# Reshaping a nanobody against a bacterial mRNA interferase

A tyrosine on the C-terminal tail of a bacterial mRNA interferase marks one end of our target site. Beside it runs a helix with both acidic and nonpolar side chains, and a neighboring loop and strand complete the surface.

The target sequence: MSSYLKLSVRQILSIKPSTPTINPQRGEIWWVNFDPSTGEEIKKTRPAVIITAPGMGRSQLKIVVPIIGWKPHYTKYLWMFKLSPSKTNGLTKESSADASQVKSISVQRFGKQIGIVTADELDNILAAVALVIGYNP

The starting nanobody: QLQLVESGGGLVQPGGSLRLSCEASGFTFSRLFFGWYRQAPGKQRELVAFITREGKANYADSVKGRFTISRDNAKNTVYLQMNSLRPEDTAIYYCAALLVSSTEFGWYWGKGTPVTVSS

Folding the sequences together gives this model.
């Protein structure tokens, strides 16, 4: 007779070493892995700005707006807000926040923080989201 | 408190023009986003035109090329120039302001100004 009361793989995976818990905050820009995706959904690992409202606690879901490379024809779309590189936002090229791709994602999709948007940048992104969802109470 | 007062509505024949004005007070005008919305009887309120703090405008497909939204920060006024008016443009037109900041988010509405396009 031998004892097979060893921890299961599931039990071993539930016993975690002490690690820092990330909690991306509103206005921060982080690398986010958007794969897998389907159709015209945003793909690849890209920057994204967190827009989750303050006071939502330590939820494991964050609402984000993806950031893509800028193209001149985006000026036609109010849901596209241009983001120029700055020291604080940490972007390296002319970019756009694409509010039409707003989504809720797991914190597990987050990589490294890139920077933080200014208050004015955040305000414009939030206005674009309100327009794209038709919120005007 | 933020207040919006529309003017310039009225009765006009098809093909005619009107200019709506919306004067805003009680907040820093340059920090507001503005829109014109309209509501016809029995229909949902719909966006007609929207203008950002920076002056970028967008329009509903039904009014593109006929209507122009603009803002004058010196006069604290937003305009809607309506040309080539059609009977289907008949509605109550509302000026709206969107306040977005780190601590506030809110829509503010005027009382509306009626526009009737009829022969």
């Amino acid at each position: 007779m031998s004892s097979y009361l060893k921890l299961s793989v599931r039990q071993i995976l539930s016993i975690k070493p002490s690690t820092p818990t990330i909690n991306p905050q509103r206005g921060e820009i982080w690398w986010v892995n958007f794969d897998p995706s389907t159709g015209e959904e945003i793909k690849k690992t890209r920057p994204a700005v967190i827009i989750t409202a303050p006071g939502m606690g330590r939820s494991q879901l964050k609402i984000v707006v993806p950031i893509i490379g800028w193209k001149p024809h985006y000026t036609k779309y109010l849901w596209m807000f241009k983001l120029s590189p700055s020291k604080t936002n940490g972007l390296t090229k002319e970019s756009s926040a694409d509010a039409s791709q707003v989504k809720s994602i797991s914190v597990q999709r987050f990589g490294k923080q890139i920077g933080i948007v200014t208050a004015d940048e955040l305000d414009n992104i939030l206005a674009a989201v309100a327009l794209v969802i038709g919120y005007n109470p | 408190q933020l207040q919006l007062v529309e003017s310039g509505g009225g009765l006009v024949q098809p093909g005619g023009s009107l200019r709506l004005s919306c004067e805003a007070s009680g907040f820093t005008f340059s920090r507001l986003f503005f829109g014109w919305y309209r509501q016809a009887p029995g229909k949902q309120r719909e966006l007609v035109a929207f203008i950002t703090r920076e002056g970028k405008a967008n329009y509903a497909d039904s009014v593109k090329g006929r209507f122009t939204i603009s803002r004058d920060n010196a006069k604290n006024t937003v305009y809607l120039q309506m040309n080539s008016l059609r009977p289907e443009d008949t509605a109550i037109y509302y000026c709206a302001a969107l306040l977005v900041s780190s601590t506030e988010f809110g829509w503010y509405w005027g009382k509306g100004t009626p526009v009737t396009v009829s022969s």

All structures and outcomes here are computed predictions, not measurements. Numbering runs sequentially along each chain, without an antibody scheme, and every mutation is in the binder.

## 1. R53N

Suppose we introduce R53N. Is binding predicted to drop? Yes, it is. In CDR2, R53 forms salt bridges with target D120 and D123 and rests against the latter. Asparagine is shorter and uncharged, so it probably cannot serve this acidic pair, though the variant's pose is too uncertain to tell. We keep the starting design.

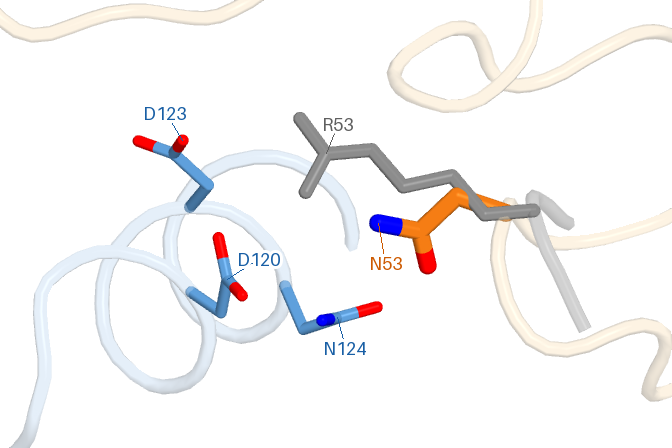
R53N near target D120, D123 and N124, with the old side chain gray, the new one orange and target residues blue. Here and below, any dashes link polar atoms that lie close in one sampled model; only those that persist from model to model count as bonds in the text.

## 2. K56Q

Is K56Q likely to harm binding? No, it is likely beneficial. K56 in CDR2 only grazes target T75, whereas glutamine hydrogen-bonds to the backbone of target M80. A neutral amide suits an exposed strand backbone, which plausibly explains the gain. This variant becomes the running best.

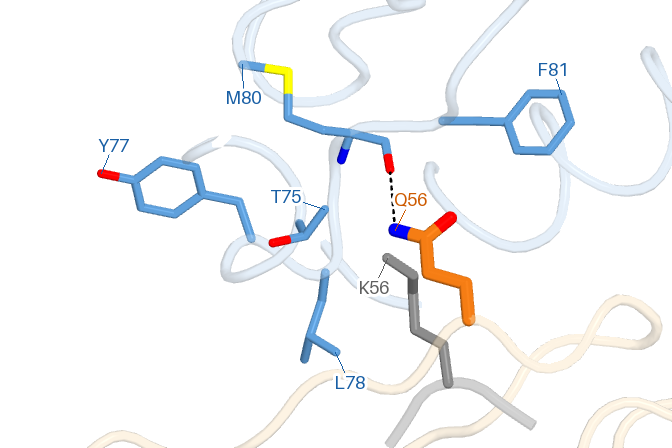
K56Q near target T75, L78, M80 and F81.

## 3. R53K+L98I

Would R53K+L98I disrupt binding? Yes, predicted binding weakens. Lysine keeps both salt bridges but no longer lies against target D123, while isoleucine in CDR3 gives up leucine's contact with target A127. Binder R31 also loses its bridge to target D120, and binder W107 its hydrogen bond to target Y135. Side-chain shape seems to matter, but we cannot divide the blame between the mutations.

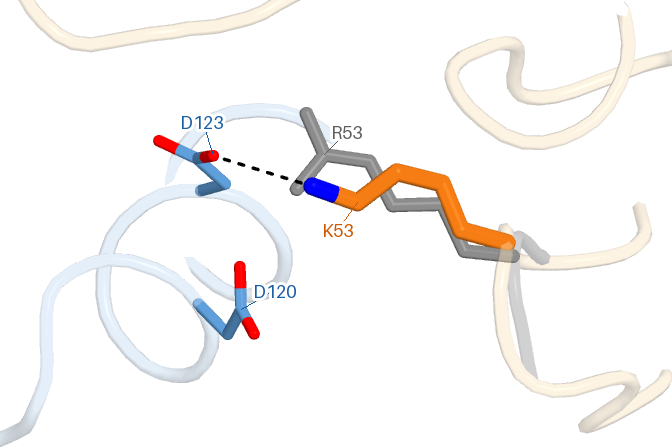
R53K beside target D120 and D123.

## 4. F105N

In brief, what should we expect from F105N? Binding is expected to diminish sharply. The CDR3 ring of F105 sits against target A130 and Y135, where small, polar asparagine finds no lasting contact. Binder V100 also loses its packing on target D123, and binder W109 its hydrogen bond to target P137. The ring may therefore brace its surroundings as well as cover nonpolar surface.

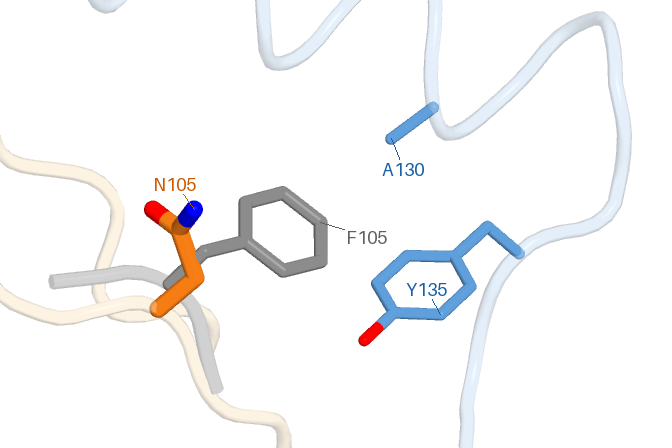
F105N beside target A130 and Y135.

## 5. S101G+W107F

Does S101G+W107F improve recognition of the target? No, predicted recognition worsens. In CDR3, position 101 skims target D123 either way. W107 lies against target L131, Y135, N136 and P137 and hydrogen-bonds to the Y135 backbone. Phenylalanine, smaller and lacking a ring NH, retains only N136 and P137.

That loss is the likelier cause, although glycine could also loosen the loop. New contacts from binder Q56 and N58 to the target's M80–K82 strand do not make up the difference.

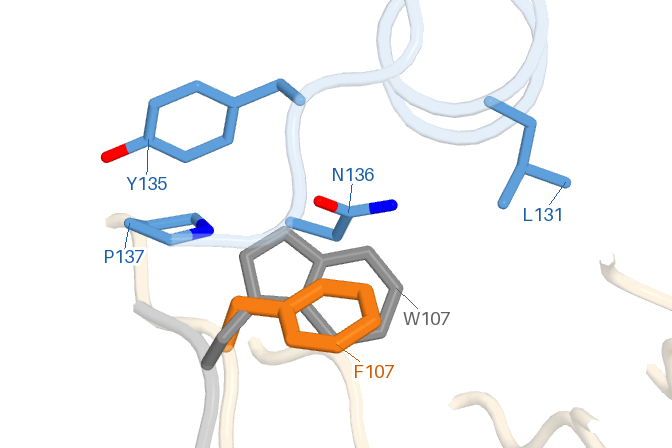
W107F among target L131, Y135, N136 and P137.

## 6. N58Q+S101N

True or false: N58Q+S101N would outperform the running best? False, they are predicted to roughly tie. N58 in CDR2 hydrogen-bonds to the backbone of target T75 and Y77 and leans on Y77 and L78. The longer glutamine bonds to the backbone of target L78 and M80 instead, still leaning on L78. Binder position 101 stays peripheral. It looks like an even trade, and neither mutation is kept.

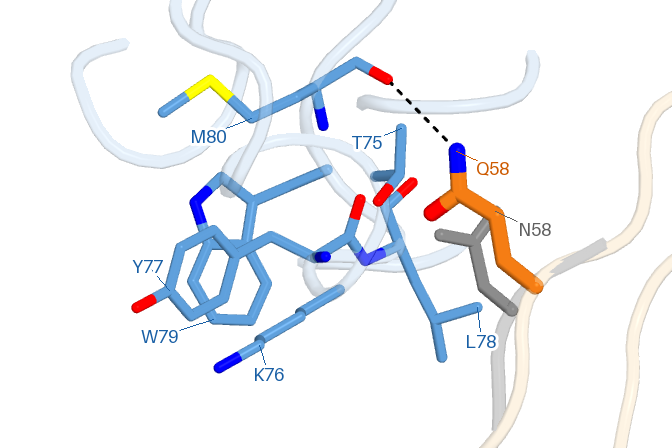
N58Q alongside target residues T75 through M80.

## 7. F50Y

Assume we make F50Y. Is binding predicted to fall? Yes, it falls. Either ring at this CDR2 position rests on target L131, so the contacts do not explain the result. One possibility is that the added hydroxyl is costly to bury beside a leucine.

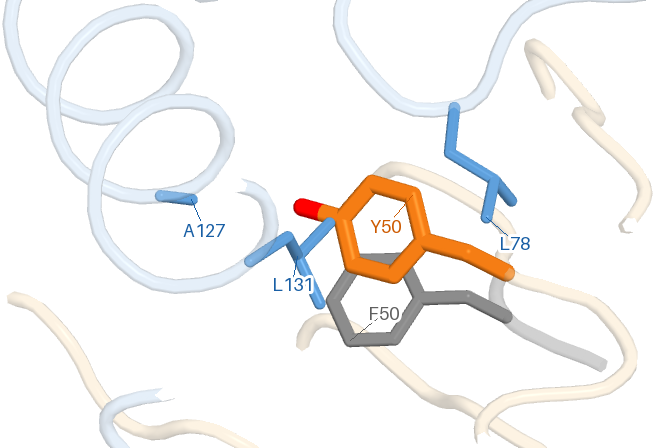
F50Y near target L78, A127 and L131.

## 8. E54Y

Is E54Y likely to be harmful to binding? Yes, likely very harmful. E54 in CDR2 hydrogen-bonds to target N124, while the tyrosine variant cannot be placed reliably. A bulky ring may fit poorly at this polar spot, but that remains conjecture.

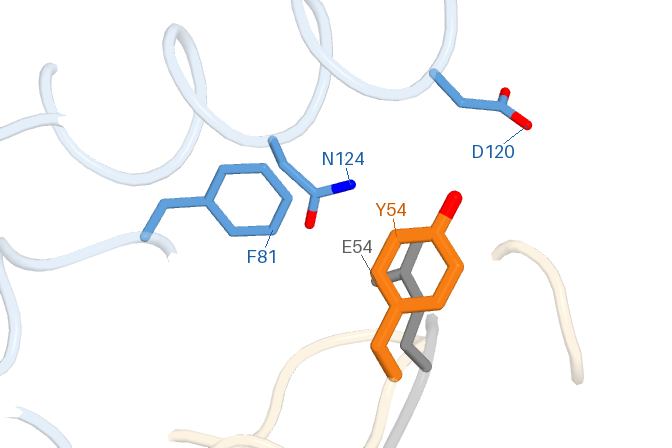
E54Y near target F81, D120 and N124.

## 9. Y59D+E104R

Would Y59D+E104R disrupt binding? No, it enhances predicted binding. Position 59 in CDR2 only brushes target L78 before and after, and position 104 in CDR3 has no consistent partner in either form. The contacts offer no explanation, and neither mutation can take sole credit. Both join K56Q in the running best.

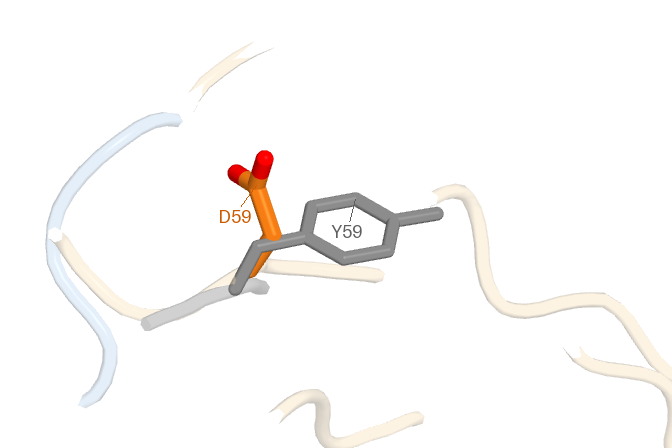
Y59D, with no target residue close enough to be drawn.

## 10. F33L

What is the expected effect of F33L? It should greatly diminish binding. F33 in CDR1 lies across target D123, N124 and A127, whereas leucine scarcely reaches the last two. Hydrophobicity alone appears insufficient on this stretch of helix. Binder T52 gains contact with target N124, and binder Q56 with target F81 and K82, without rescuing the variant.

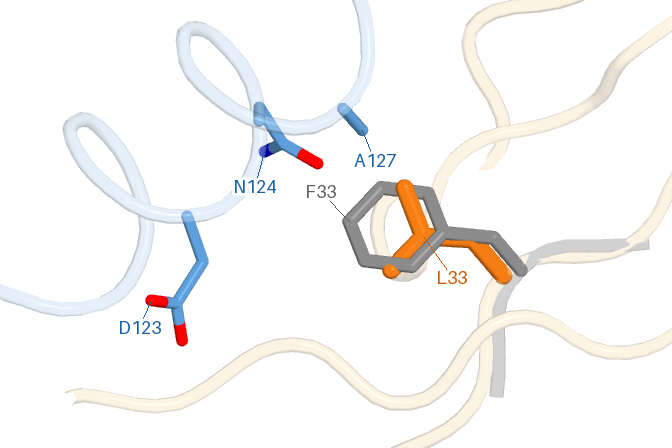
F33L beside target D123, N124 and A127.

## 11. R31K+F33Y

Does R31K+F33Y confer better recognition? No, modelled recognition is far worse. In CDR1, lysine loses the salt bridge that R31 makes with target D120. Tyrosine still rests on target N124 and A127, stops packing against D123, and adds hydrogen bonds to the D123 and N124 backbone and the N124 side chain. Extra hydrogen bonds thus guarantee nothing. The lost bridge, the cost of burying a hydroxyl, or both could be responsible.

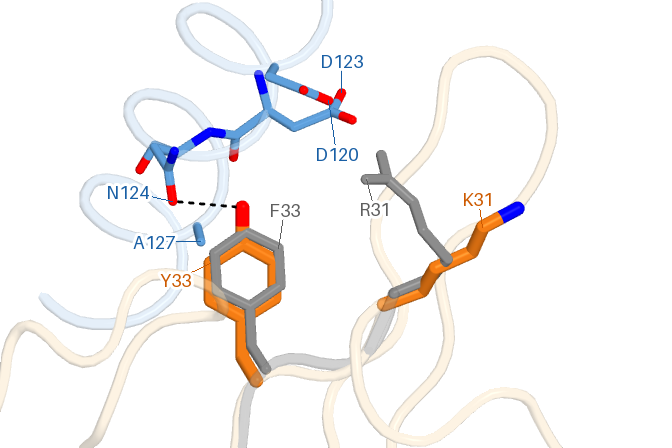
R31K+F33Y near target D120, D123, N124 and A127.

## 12. R31N+W107M

True or false: R31N+W107M would beat the running best? False, it is predicted to fall far behind. Neutral asparagine forfeits the bridge to target D120. Methionine keeps only target P137, losing tryptophan's hold on Y135 and N136, although binder L98 now meets Y135. Both ends of the site lose contacts, so either mutation could contribute.

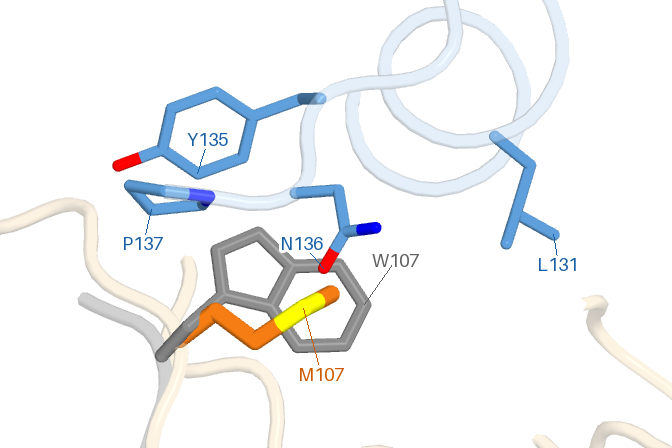
W107M among target L131, Y135, N136 and P137.

## 13. W107E

Imagine introducing W107E. Is binding predicted to drop? Yes, steeply. Tryptophan spreads over the target's Y135–P137 tail and donates a hydrogen bond to its backbone. Charged glutamate offers neither a broad ring nor a donor, and the variant has no dependable pose. As a lone mutation, it supports the inference that W107 matters in the earlier pairs too.

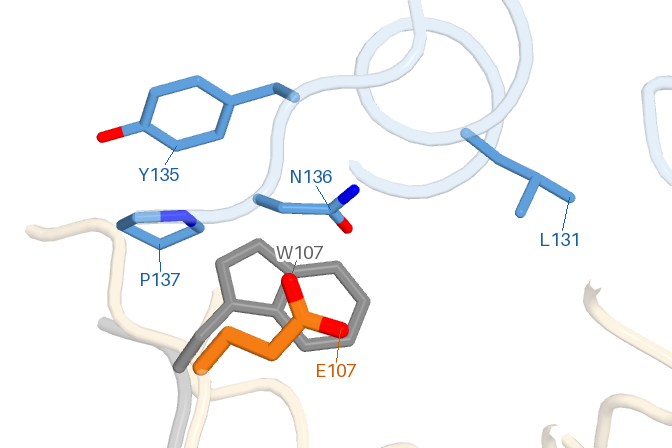
W107E near target L131, Y135, N136 and P137.

## 14. T52R

Is T52R likely to hurt binding? No, it is likely to help. T52 in CDR2 hardly reaches target N124. Arginine hydrogen-bonds to both that residue's side chain and its backbone, and lies against target F81. This added reach apparently outweighs two costs: binder Q56 loses its bond to target M80, and binder K64 comes near the like-charged target K76. T52R enters the running best.

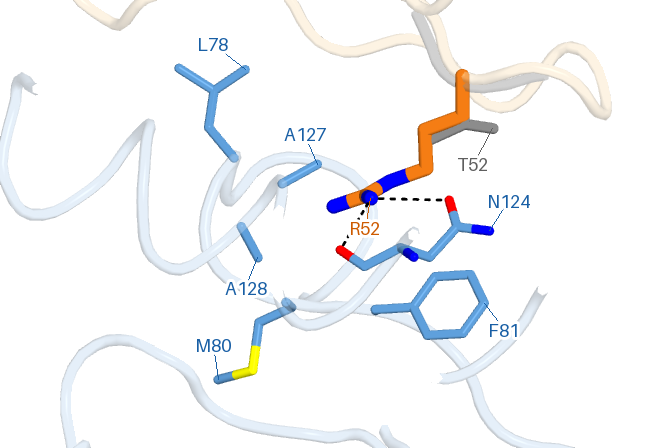
T52R near target M80, F81, N124 and A128.

## 15. R52M

Would R52M disrupt binding? Yes, computed binding weakens. Methionine is long but cannot replace arginine's hydrogen bonds to target N124. It also leaves target F81, merely grazing L78, N124 and L131. Binder Q56 regains its bond to target M80, binder N58 meets target K76, and the like-charge approach disappears, yet the balance is unfavorable. Arginine's polar tip seems important, so R52 stays.

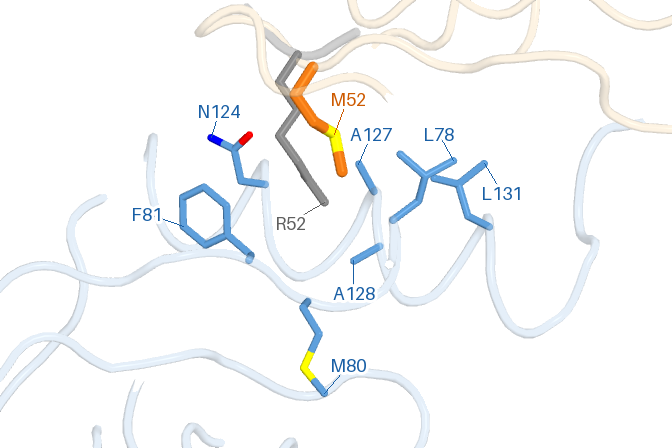
R52M near target L78, F81, N124 and L131.

## What this target wants

The best design carries T52R+K56Q+Y59D+E104R. It is predicted to bind far better than the start, with a confidently modelled interface.

Its sequence: QLQLVESGGGLVQPGGSLRLSCEASGFTFSRLFFGWYRQAPGKQRELVAFIRREGQANDADSVKGRFTISRDNAKNTVYLQMNSLRPEDTAIYYCAALLVSSTRFGWYWGKGTPVTVSS

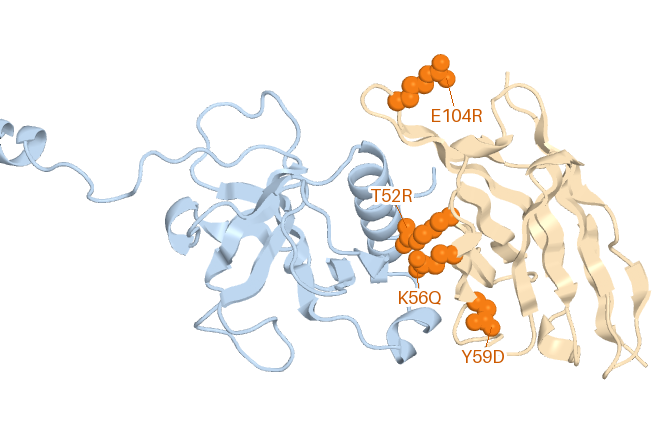
The final complex, with the target pale blue, the binder pale orange and side chains that differ from the start as orange spheres.

Along the target helix, the predictions favor binder arginines at 31 and 53 facing the acidic D120 and D123 patch, and another at 52 reaching target N124 and F81. They favor phenylalanines at binder positions 33, 50 and 105, covering target A127, L131 and A130 respectively. For the target's Y135–P137 tail, they favor tryptophan at 107, accompanied by hydrogen bonds from framework R45 and W109.

Around the binder's edge, the predictions prefer glutamine to lysine at 56, appear to tolerate either amide at 58, and reward Y59D+E104R as a pair. They discourage shrinking the aromatics at 33, 105 and 107, adding a hydroxyl at 50, placing tyrosine at 54, or trading the interface arginines for the substitutes tried here, however conservative some of them look.